Computed sequence changes in a three-helix minibinder against Bacillales dUTPase

Target, dUTPase from Bacillales (possibly one domain of it): MNYQKLFKAQAALDAHIIGEKNLEGQDLFTNKVEALLCEIQETANETRCFKHWSNKGPEMDKALEETADSFHFVLSLGNDLGIDPEQVAKQPARVYKDLTEQFIALSYAAVCIAMFNERQLYYFETISLFKGLVNLLGFTEEQLEEAYYDKNKVNHERQATNY
Starting design, a 91-residue minibinder: SKRAETQRLKRLAKILYKMNIKLAEQFLKNHGGSDEDVKKLIKKLKELLKKLEDVDDDSDDLEAVVDEARSFLQDNEIFMPEILIDVLESN

Structure prediction before any mutation:
């Protein structure tokens, strides 16, 4: 996974959104932390539905899409914090016993980014737990990277439309 | 705005407090229910959660209540990682 390219792609999308929505100079950091928490919860919702409904594989595609949505905000927050992409690449995955514990730990660390002065510490904790979530969901880094760029393209296209 | 950010921090703080209470209660249960320091922690966490729940988003007290809740968690930094690790690893 090429984190330098990922952070650059996200910075370009964020700048595009700021320009299209006239958000220049606004402090959006806490908004992004809340948005990340929402996407984590959406991902959790998809995983809880996997075994209760239908015999179809589309749930895996939906879970990957929601994971990529979370990843957009992880990258956006990293850019806000001036995080070195090489340090992100070096973070080990931290994997708990099951998805329930993983989502609890990940959600806790994400909220801590906004709540405490040690923002970079909790950002790196969030990175390790996000990598752990990806492992537990059974997605490869290649799958996540592809899903990210697919969503990034769609998000750019939405900003470019006049209607 | 600063008020809109503080309102968002209130919502995030409530989530974090609910999680801390749940984890601390599970820690106490895993350790026989007799740890007086953890019992005091749970009582204080519930007290601060009630303050967060009771303060209105348009109250002049909003920032002070949110700041109190943040400061308590920051001053007790060891309970979040330690309790979380113990609960998740002991189950």
């Amino acid at each position: 996974m090429n984190y330098q390219k990922l952070f650059k792609a996200q910075a370009a999308l964020d700048a595009h959104i700021i320009g299209e929505k006239n958000l220049e100079g606004q402090d959006l950091f806490t908004n992004k932390v809340e948005a990340l928490l929402c996407e984590i919860q959406e991902t959790a919702n998809e995983t809880r539905c996997f075994k209760h409904w239908s015999n179809k594989g589309p749930e895996m595609d939906k879970a990957l899409e929601e994971t990529a949505d979370s990843f957009h905000f992880v990258l956006s927050l990293g850019n806000d914090l001036g995080i070195d992409p090489e340090q992100v690449a070096k973070q080990p995955a931290r994997v708990y016993k099951d998805l329930t514990e993983q989502f609890i730990a990940l959600s806790y660390a994400a909220v801590c980014i906004a709540m405490f002065n040690e923002r970079q510490l909790y950002y790196f904790e969030t990175i390790s737990l996000f990598k752990g979530l990806v492992n537990l969901l059974g997605f490869t880094e290649e799958q996540l990277e592809e899903a990210y760029y697919d969503k990034n393209k769609v998000n750019h296209e939405r900003q470019a439309t006049n209607y | 705005s600063k008020r809109a950010e503080t309102q968002r921090l209130k919502r995030l703080a409530k989530i974090l407090y609910k999680m801390n209470i749940k984890l601390a209660e599970q820690f106490l249960k895993n350790h026989g229910g007799s740890d007086e320091d953890v019992k005091k922690l749970i009582k204080k966490l519930k007290e601060l959660l009630k303050k967060l729940e009771d303060v209105d988003d348009d109250s002049d007290d909003l920032e002070a209540v949110v700041d109190e809740a943040r400061s308590f968690l920051q001053d007790n930094e060891i309970f979040m990682p330690e309790i979380l690790i113990d609960v998740l690893e002991s189950n």

Every structure described here, and every judgement of better or worse binding, comes from a computed prediction rather than a laboratory measurement.

Round 1 took the starting design as the parent and made three mutations in the binder: Glu5→Leu and Arg8→Lys in helix 1, and Arg70→Lys in helix 3. In this model, the trio appears to leave the binder no better or worse at binding the target, so the parent stayed as it was. Glu5 had packed against the target's Thr30 while sitting near the like charge of its Asp27; Leu5 kept the packing and removed the repulsion. Arg8 had touched the target's Thr30, Asn31 and Glu34, with a hydrogen bond to Asn31 and a salt bridge to Glu34. Lys8 kept the hydrogen bond but no longer formed the salt bridge. At position 70, arginine's hydrogen bond to the backbone of the target's Met115 disappeared, leaving only packing on that residue. Relief of repulsion at one site may have offset the lost polar contacts at the others, but the three changes cannot be separated.

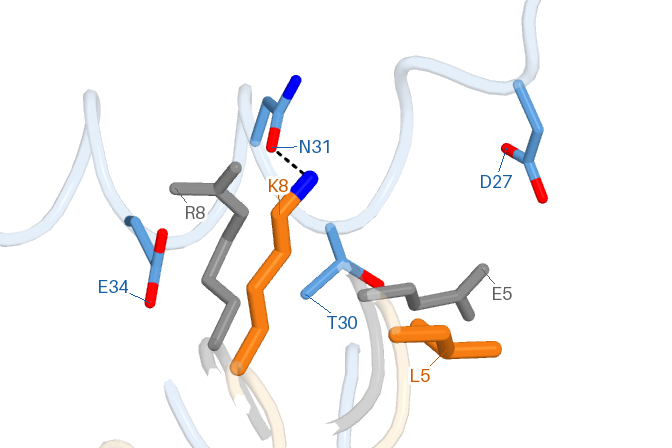
Close-up of Arg8→Lys and Glu5→Leu, with the old side chains gray, the new ones orange, and the target's Asp27, Thr30, Asn31 and Glu34 blue. Each close-up shows one of several predicted models, with close polar atoms joined by dashes; some don't hold up in repeat predictions, and the text doesn't count them.

Round 2 carried one mutation, Leu9→Ile in helix 1. The verdict on Leu9→Ile is reduced predicted binding, and the parent was kept. In the parent, Leu9 packed against the target's Thr30. With isoleucine, the modelled complex was too uncertain for any contact to be read with confidence. The two side chains are equally greasy and have the same number of atoms, so the difference probably lies in shape: isoleucine branches closer to the backbone, which may suit this spot less well.

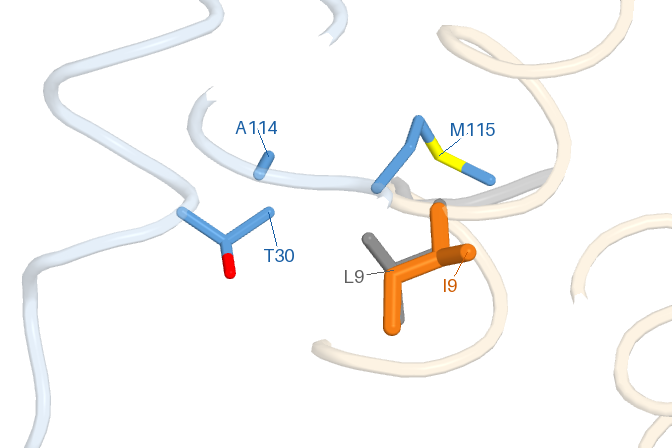
Close-up of Leu9→Ile, the variant laid onto the earlier design's pose, with the target's Thr30, Ala114 and Met115.

Round 3 combined Ser34→Asp, in the loop after helix 1, with Glu77→Lys and Met80→Trp in helix 3. Note re this trio: it is predicted to improve affinity for the target, by a plain margin, and the triple mutant became the new parent. Glu77 had sat near the target's Glu118, two negative charges side by side. Lys77 instead formed a salt bridge with Glu118 and packed on Phe116. Met80 had made only marginal contact with the target's Tyr108, whereas Trp80 packed on both Tyr108 and Phe116. Position 34 had no steady contact with the target before or after. Elsewhere, the binder's Gln74 gained a hydrogen bond to the backbone of the target's Asn117, and Leu9 reached Met115, though Arg70 now lay near the like charge of Arg119. Swapping repulsion for attraction at position 77 and adding a broad aromatic surface at position 80 are both plausible sources of the gain, but their shares are unknown.

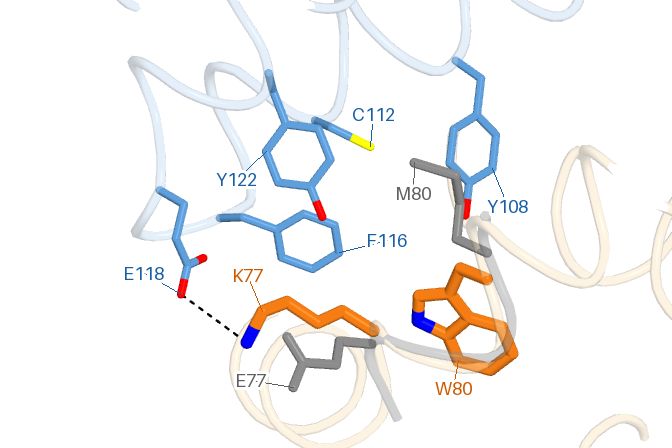
Close-up of Glu77→Lys and Met80→Trp, with the target's Tyr108, Cys112, Phe116, Glu118 and Tyr122.

Round 4 changed three of the binder's contact residues at once: Arg11→Asn and Leu16→Ser in helix 1, and Lys77→His in helix 3. In this model, the combination appears to leave the binder far worse at binding the target, and the parent was retained. Arg11 had held a salt bridge to the target's Glu34. Leu16 had packed into a greasy patch made by the target's Tyr108, Val111, Cys112 and Met115. Lys77 had paired with Glu118. No trustworthy arrangement of the mutated complex emerged, so the new side chains have no contacts to report. A likely reason is that the set gave up a full positive charge at position 11 and put a small polar group where a greasy one had been at position 16, but the round does not show which change cost most.

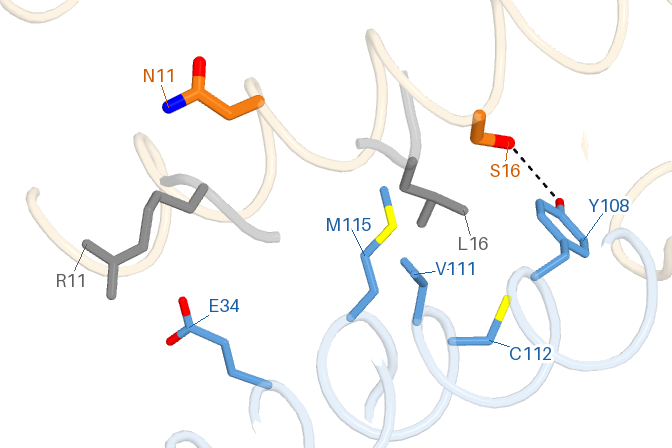
Close-up of Leu16→Ser and Arg11→Asn, with the target's Glu34, Tyr108, Val111, Cys112 and Met115.

Round 5 made a single mutation near the end of helix 3, Leu88→Trp. The verdict on Leu88→Trp is reduced predicted binding, and the parent did not change. Leu88 had packed on the target's Tyr96, Glu101 and Ala105. The model with tryptophan was not sure enough of its placement to show what replaced those contacts. Tryptophan is much larger than leucine, so crowding is a reasonable guess.

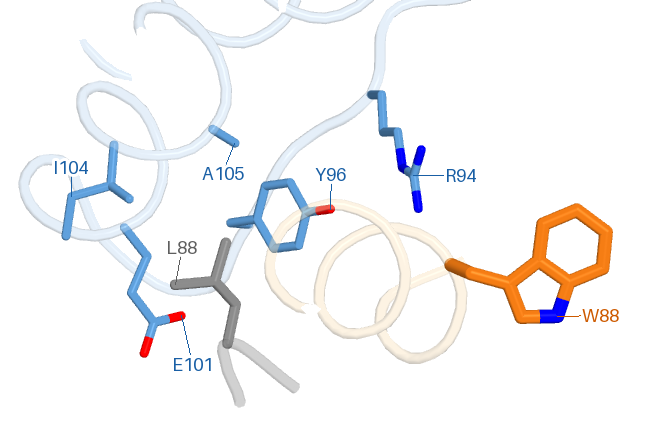
Close-up of Leu88→Trp, the variant laid onto the earlier design's pose, with the target's Arg94, Tyr96, Glu101, Ile104 and Ala105.

Round 6 replaced another helix 3 leucine, Leu73→Tyr. Note re Leu73→Tyr: it is predicted to weaken affinity for the target, and by a large margin, so the parent carried on. Leu73 had packed on the target's Phe116. The tyrosine version gave no dependable view of the interface. Tyrosine is bulkier and brings a polar hydroxyl, and either property may be a poor match for a site that had held a compact, greasy side chain.

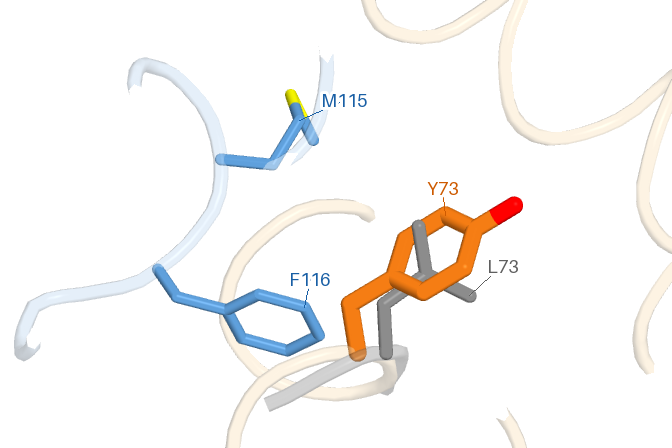
Close-up of Leu73→Tyr, with the target's Met115 and Phe116.

Round 7 returned to helix 1 with Arg11→Leu alone. In this model, Arg11→Leu appears to leave the binder far worse at binding the target, and the parent stood. The arginine's one recorded contact was its salt bridge to the target's Glu34, which leucine, having no charge, cannot form. The modelled complex was again too uncertain to read. Because nothing else changed, this round ties a large predicted loss to position 11 itself, which the earlier mixed set with Asn11 could not do.

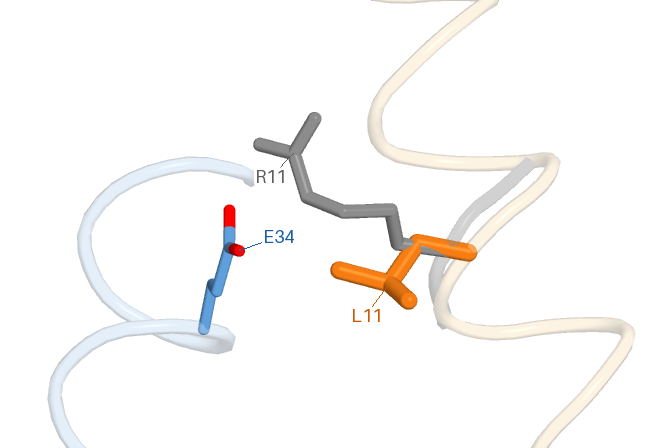
Close-up of Arg11→Leu, with the target's Glu34.

Round 8 made the mutation Glu5→Asp, at the start of helix 1. The verdict on Glu5→Asp is reduced predicted binding, and the parent was kept. In this parent, Glu5 packed on the target's Thr30 and hydrogen-bonded to it, despite lying close to Asp27. Asp5 lost both contacts with Thr30 but remained near Asp27. The shorter side chain probably kept the unfavorable charge while giving up the reach that had compensated for it.

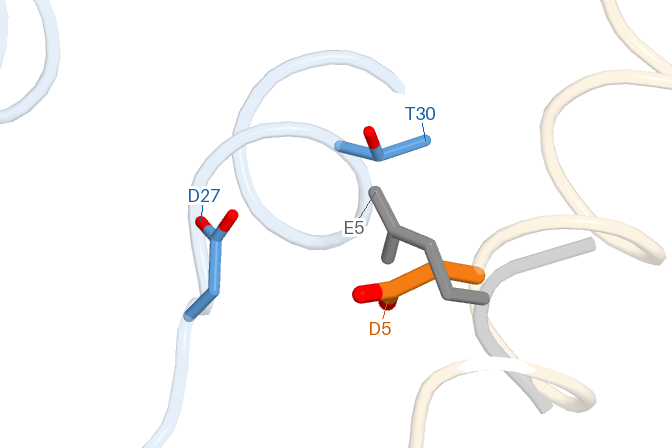
Close-up of Glu5→Asp, with the target's Asp27 and Thr30.

Round 9 made a small change in helix 2, Ile42→Val. Note re Ile42→Val: it is predicted to improve affinity for the target, by a large margin, and the variant became the new parent. Neither side chain had a steady contact with the target, and the only recorded shift at the interface was a loss, as the binder's Trp80 no longer packed on Tyr108. The contacts therefore do not explain the gain. An indirect effect within the binder is possible, but nothing here demonstrates one.

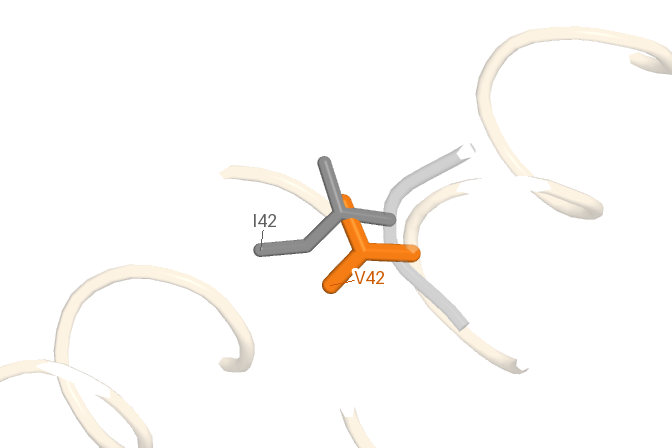
Close-up of Ile42→Val, with no target residue close enough to be drawn.

Round 10 made the mutation Leu84→Met in helix 3. In this model, Leu84→Met appears to leave the binder worse at binding the target, and the parent was unchanged. Leu84 packed on the target's Tyr108. Met84 kept that contact and added Ala105, while elsewhere the binder's Ile15 gained packing on Leu37 and Trp80 regained Tyr108. On contacts alone this looks like an improvement, so they do not account for the result. Methionine's greater flexibility may carry a cost that a list of contacts misses.

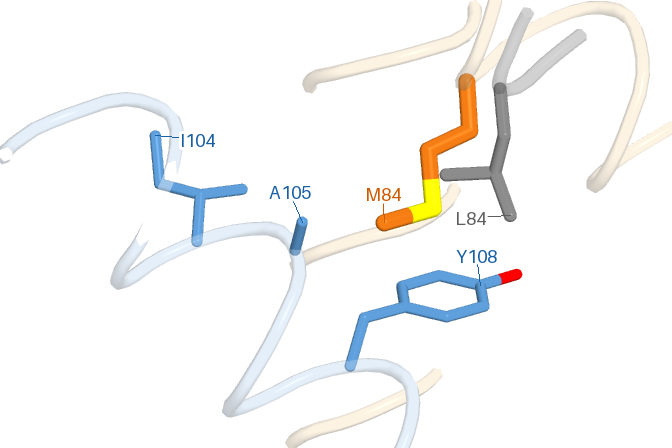
Close-up of Leu84→Met, with the target's Ile104, Ala105 and Tyr108.

Round 11 made the mutation Pro81→Arg, also in helix 3. The verdict on Pro81→Arg is improved predicted binding, again by a large margin, and this variant became the parent. Pro81 had made no steady contact with the target. Arg81 came near the target's Arg94, a like charge that should not help by itself, and the binder's Leu12 gained packing on Val111. The new contacts offer little explanation. Proline generally fits poorly inside a helix, so its removal may have steadied helix 3, though this is only an inference.

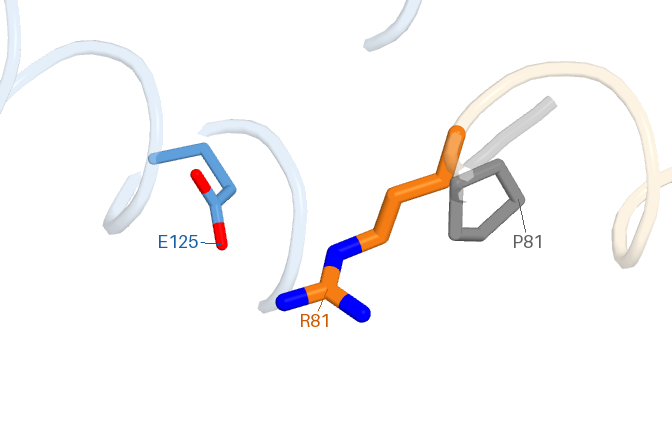
Close-up of Pro81→Arg, with the target's Glu125.

Round 12 made the mutation Leu12→Met in helix 1. Note re Leu12→Met: it is predicted to leave affinity for the target about as it was, and the parent was kept. Leu12 packed on the target's Glu34 and Val111. Met12 held both and also touched Val33, Leu37 and Ala114. The two side chains are both greasy and similar in size, which may be why the exchange was close to neutral despite the longer list of contacts.

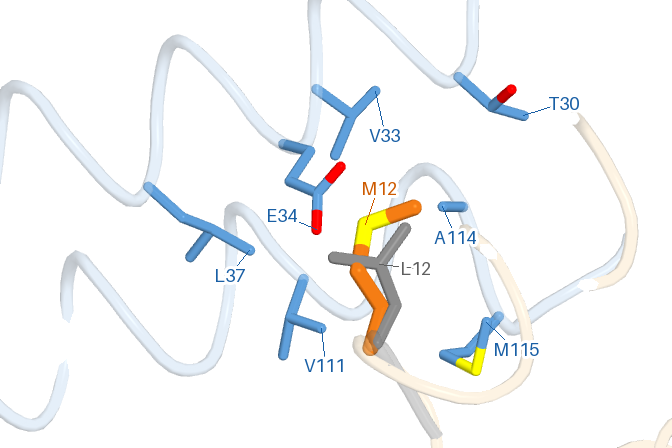
Close-up of Leu12→Met, with the target's Thr30, Val33, Glu34, Leu37, Val111, Ala114 and Met115.

Round 13 tried Glu5→Leu again, this time alone and in the newer parent. In this model, Glu5→Leu appears to leave the binder no better or worse at binding the target, and the parent stayed in place. Both side chains packed on the target's Thr30, and Leu12 additionally reached Met115. Keeping the contact with Thr30 seems to matter more here than carrying a charge, which also fits the loss predicted for the shorter Asp5.

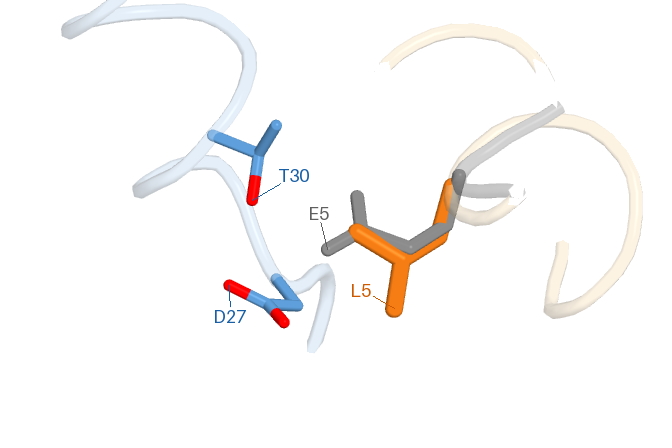
Close-up of Glu5→Leu, with the target's Asp27 and Thr30.

Round 14 joined Leu12→Phe in helix 1 with Gln74→Phe and Ile85→Gln in helix 3. The verdict on this trio is strongly reduced predicted binding, and the parent was retained. Phe12 touched more of the target than Leu12 had, including Thr30, Val33, Leu37, Ala114 and Met115, but lost Val111. Gln74 had hydrogen-bonded to the backbone of Asn117 and to Glu118; Phe74 gave up both bonds and packed on Phe116 instead. Position 85 was marginal throughout, near Tyr96 before and Arg94 after. The binder's Leu9 also lost Met115, and Met19 lost Ser107. The missing polar contacts at position 74 may have contributed, but the blame cannot be divided.

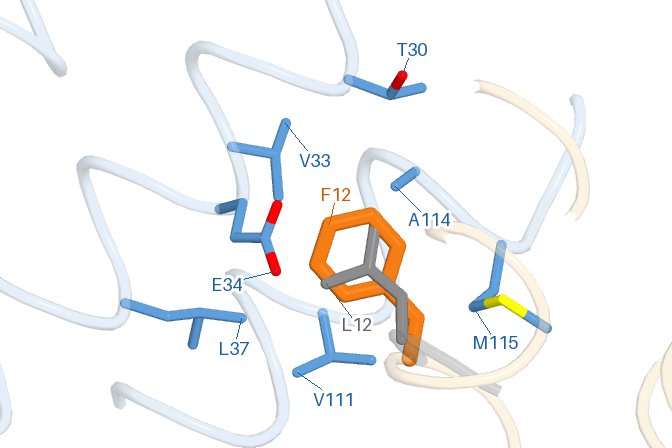
Close-up of Leu12→Phe, with the target's Thr30, Val33, Glu34, Leu37, Val111, Ala114 and Met115.

Round 15 made the mutation Ser90→Tyr, in the loop at the binder's C-terminal end. Note re Ser90→Tyr: it is predicted to leave affinity for the target essentially as is, and the parent was not replaced. Neither residue made a steady contact with the target, which is consistent with a neutral result.

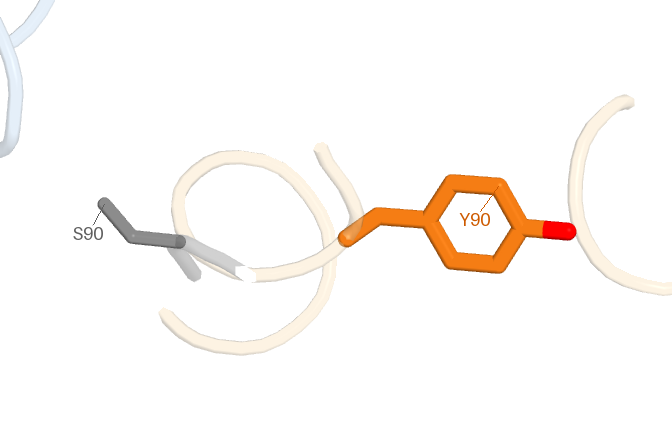
Close-up of Ser90→Tyr, the old binder laid onto the new pose, with no target residue close enough to be drawn.

The best design overall was the parent established in round 11. It carries Ser34→Asp, Ile42→Val, Glu77→Lys, Met80→Trp and Pro81→Arg, and is predicted to bind far better than the starting design.

Best design: SKRAETQRLKRLAKILYKMNIKLAEQFLKNHGGDDEDVKKLVKKLKELLKKLEDVDDDSDDLEAVVDEARSFLQDNKIFWREILIDVLESN

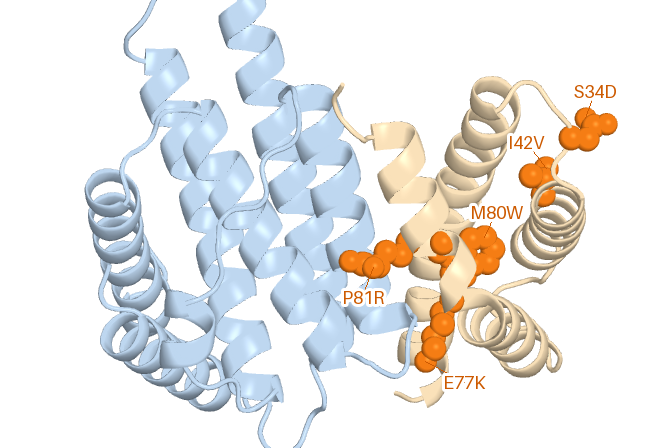
The whole final complex, with the target pale blue, the binder pale orange, and the side chains that differ from the start shown as orange spheres.

Taken together, the predictions favor a binder that lays helices 1 and 3 against a greasy patch on the target and sets charged or polar side chains around it. In helix 1, Leu16 covers the target's Tyr108, Val111, Cys112 and Met115, and Leu9 sits on Thr30 and Met115, where even isoleucine was predicted to be worse. Position 12 accepts leucine or methionine. Arg11 should stay positive to pair with the target's Glu34. Position 5 needs enough length to pack on Thr30; glutamate and leucine both serve, while aspartate falls short.

In helix 3, leucine is favored at positions 73, 84 and 88 over the tyrosine, methionine and tryptophan tried there. Lysine at 77, opposite the target's Glu118, and tryptophan at 80, against Phe116, came in together with a predicted gain, so each is promising but unproven alone. Gln74 is worth keeping for its hydrogen bonds, though its replacement was tested only in company. The things to avoid are negative charge beside the target's Glu118, loss of charge opposite Glu34, and oversized side chains where leucine already fits. Valine at 42 and arginine at 81 are also favored, for reasons the contacts do not reveal, a reminder that residues with no clear role at the interface can still change the prediction.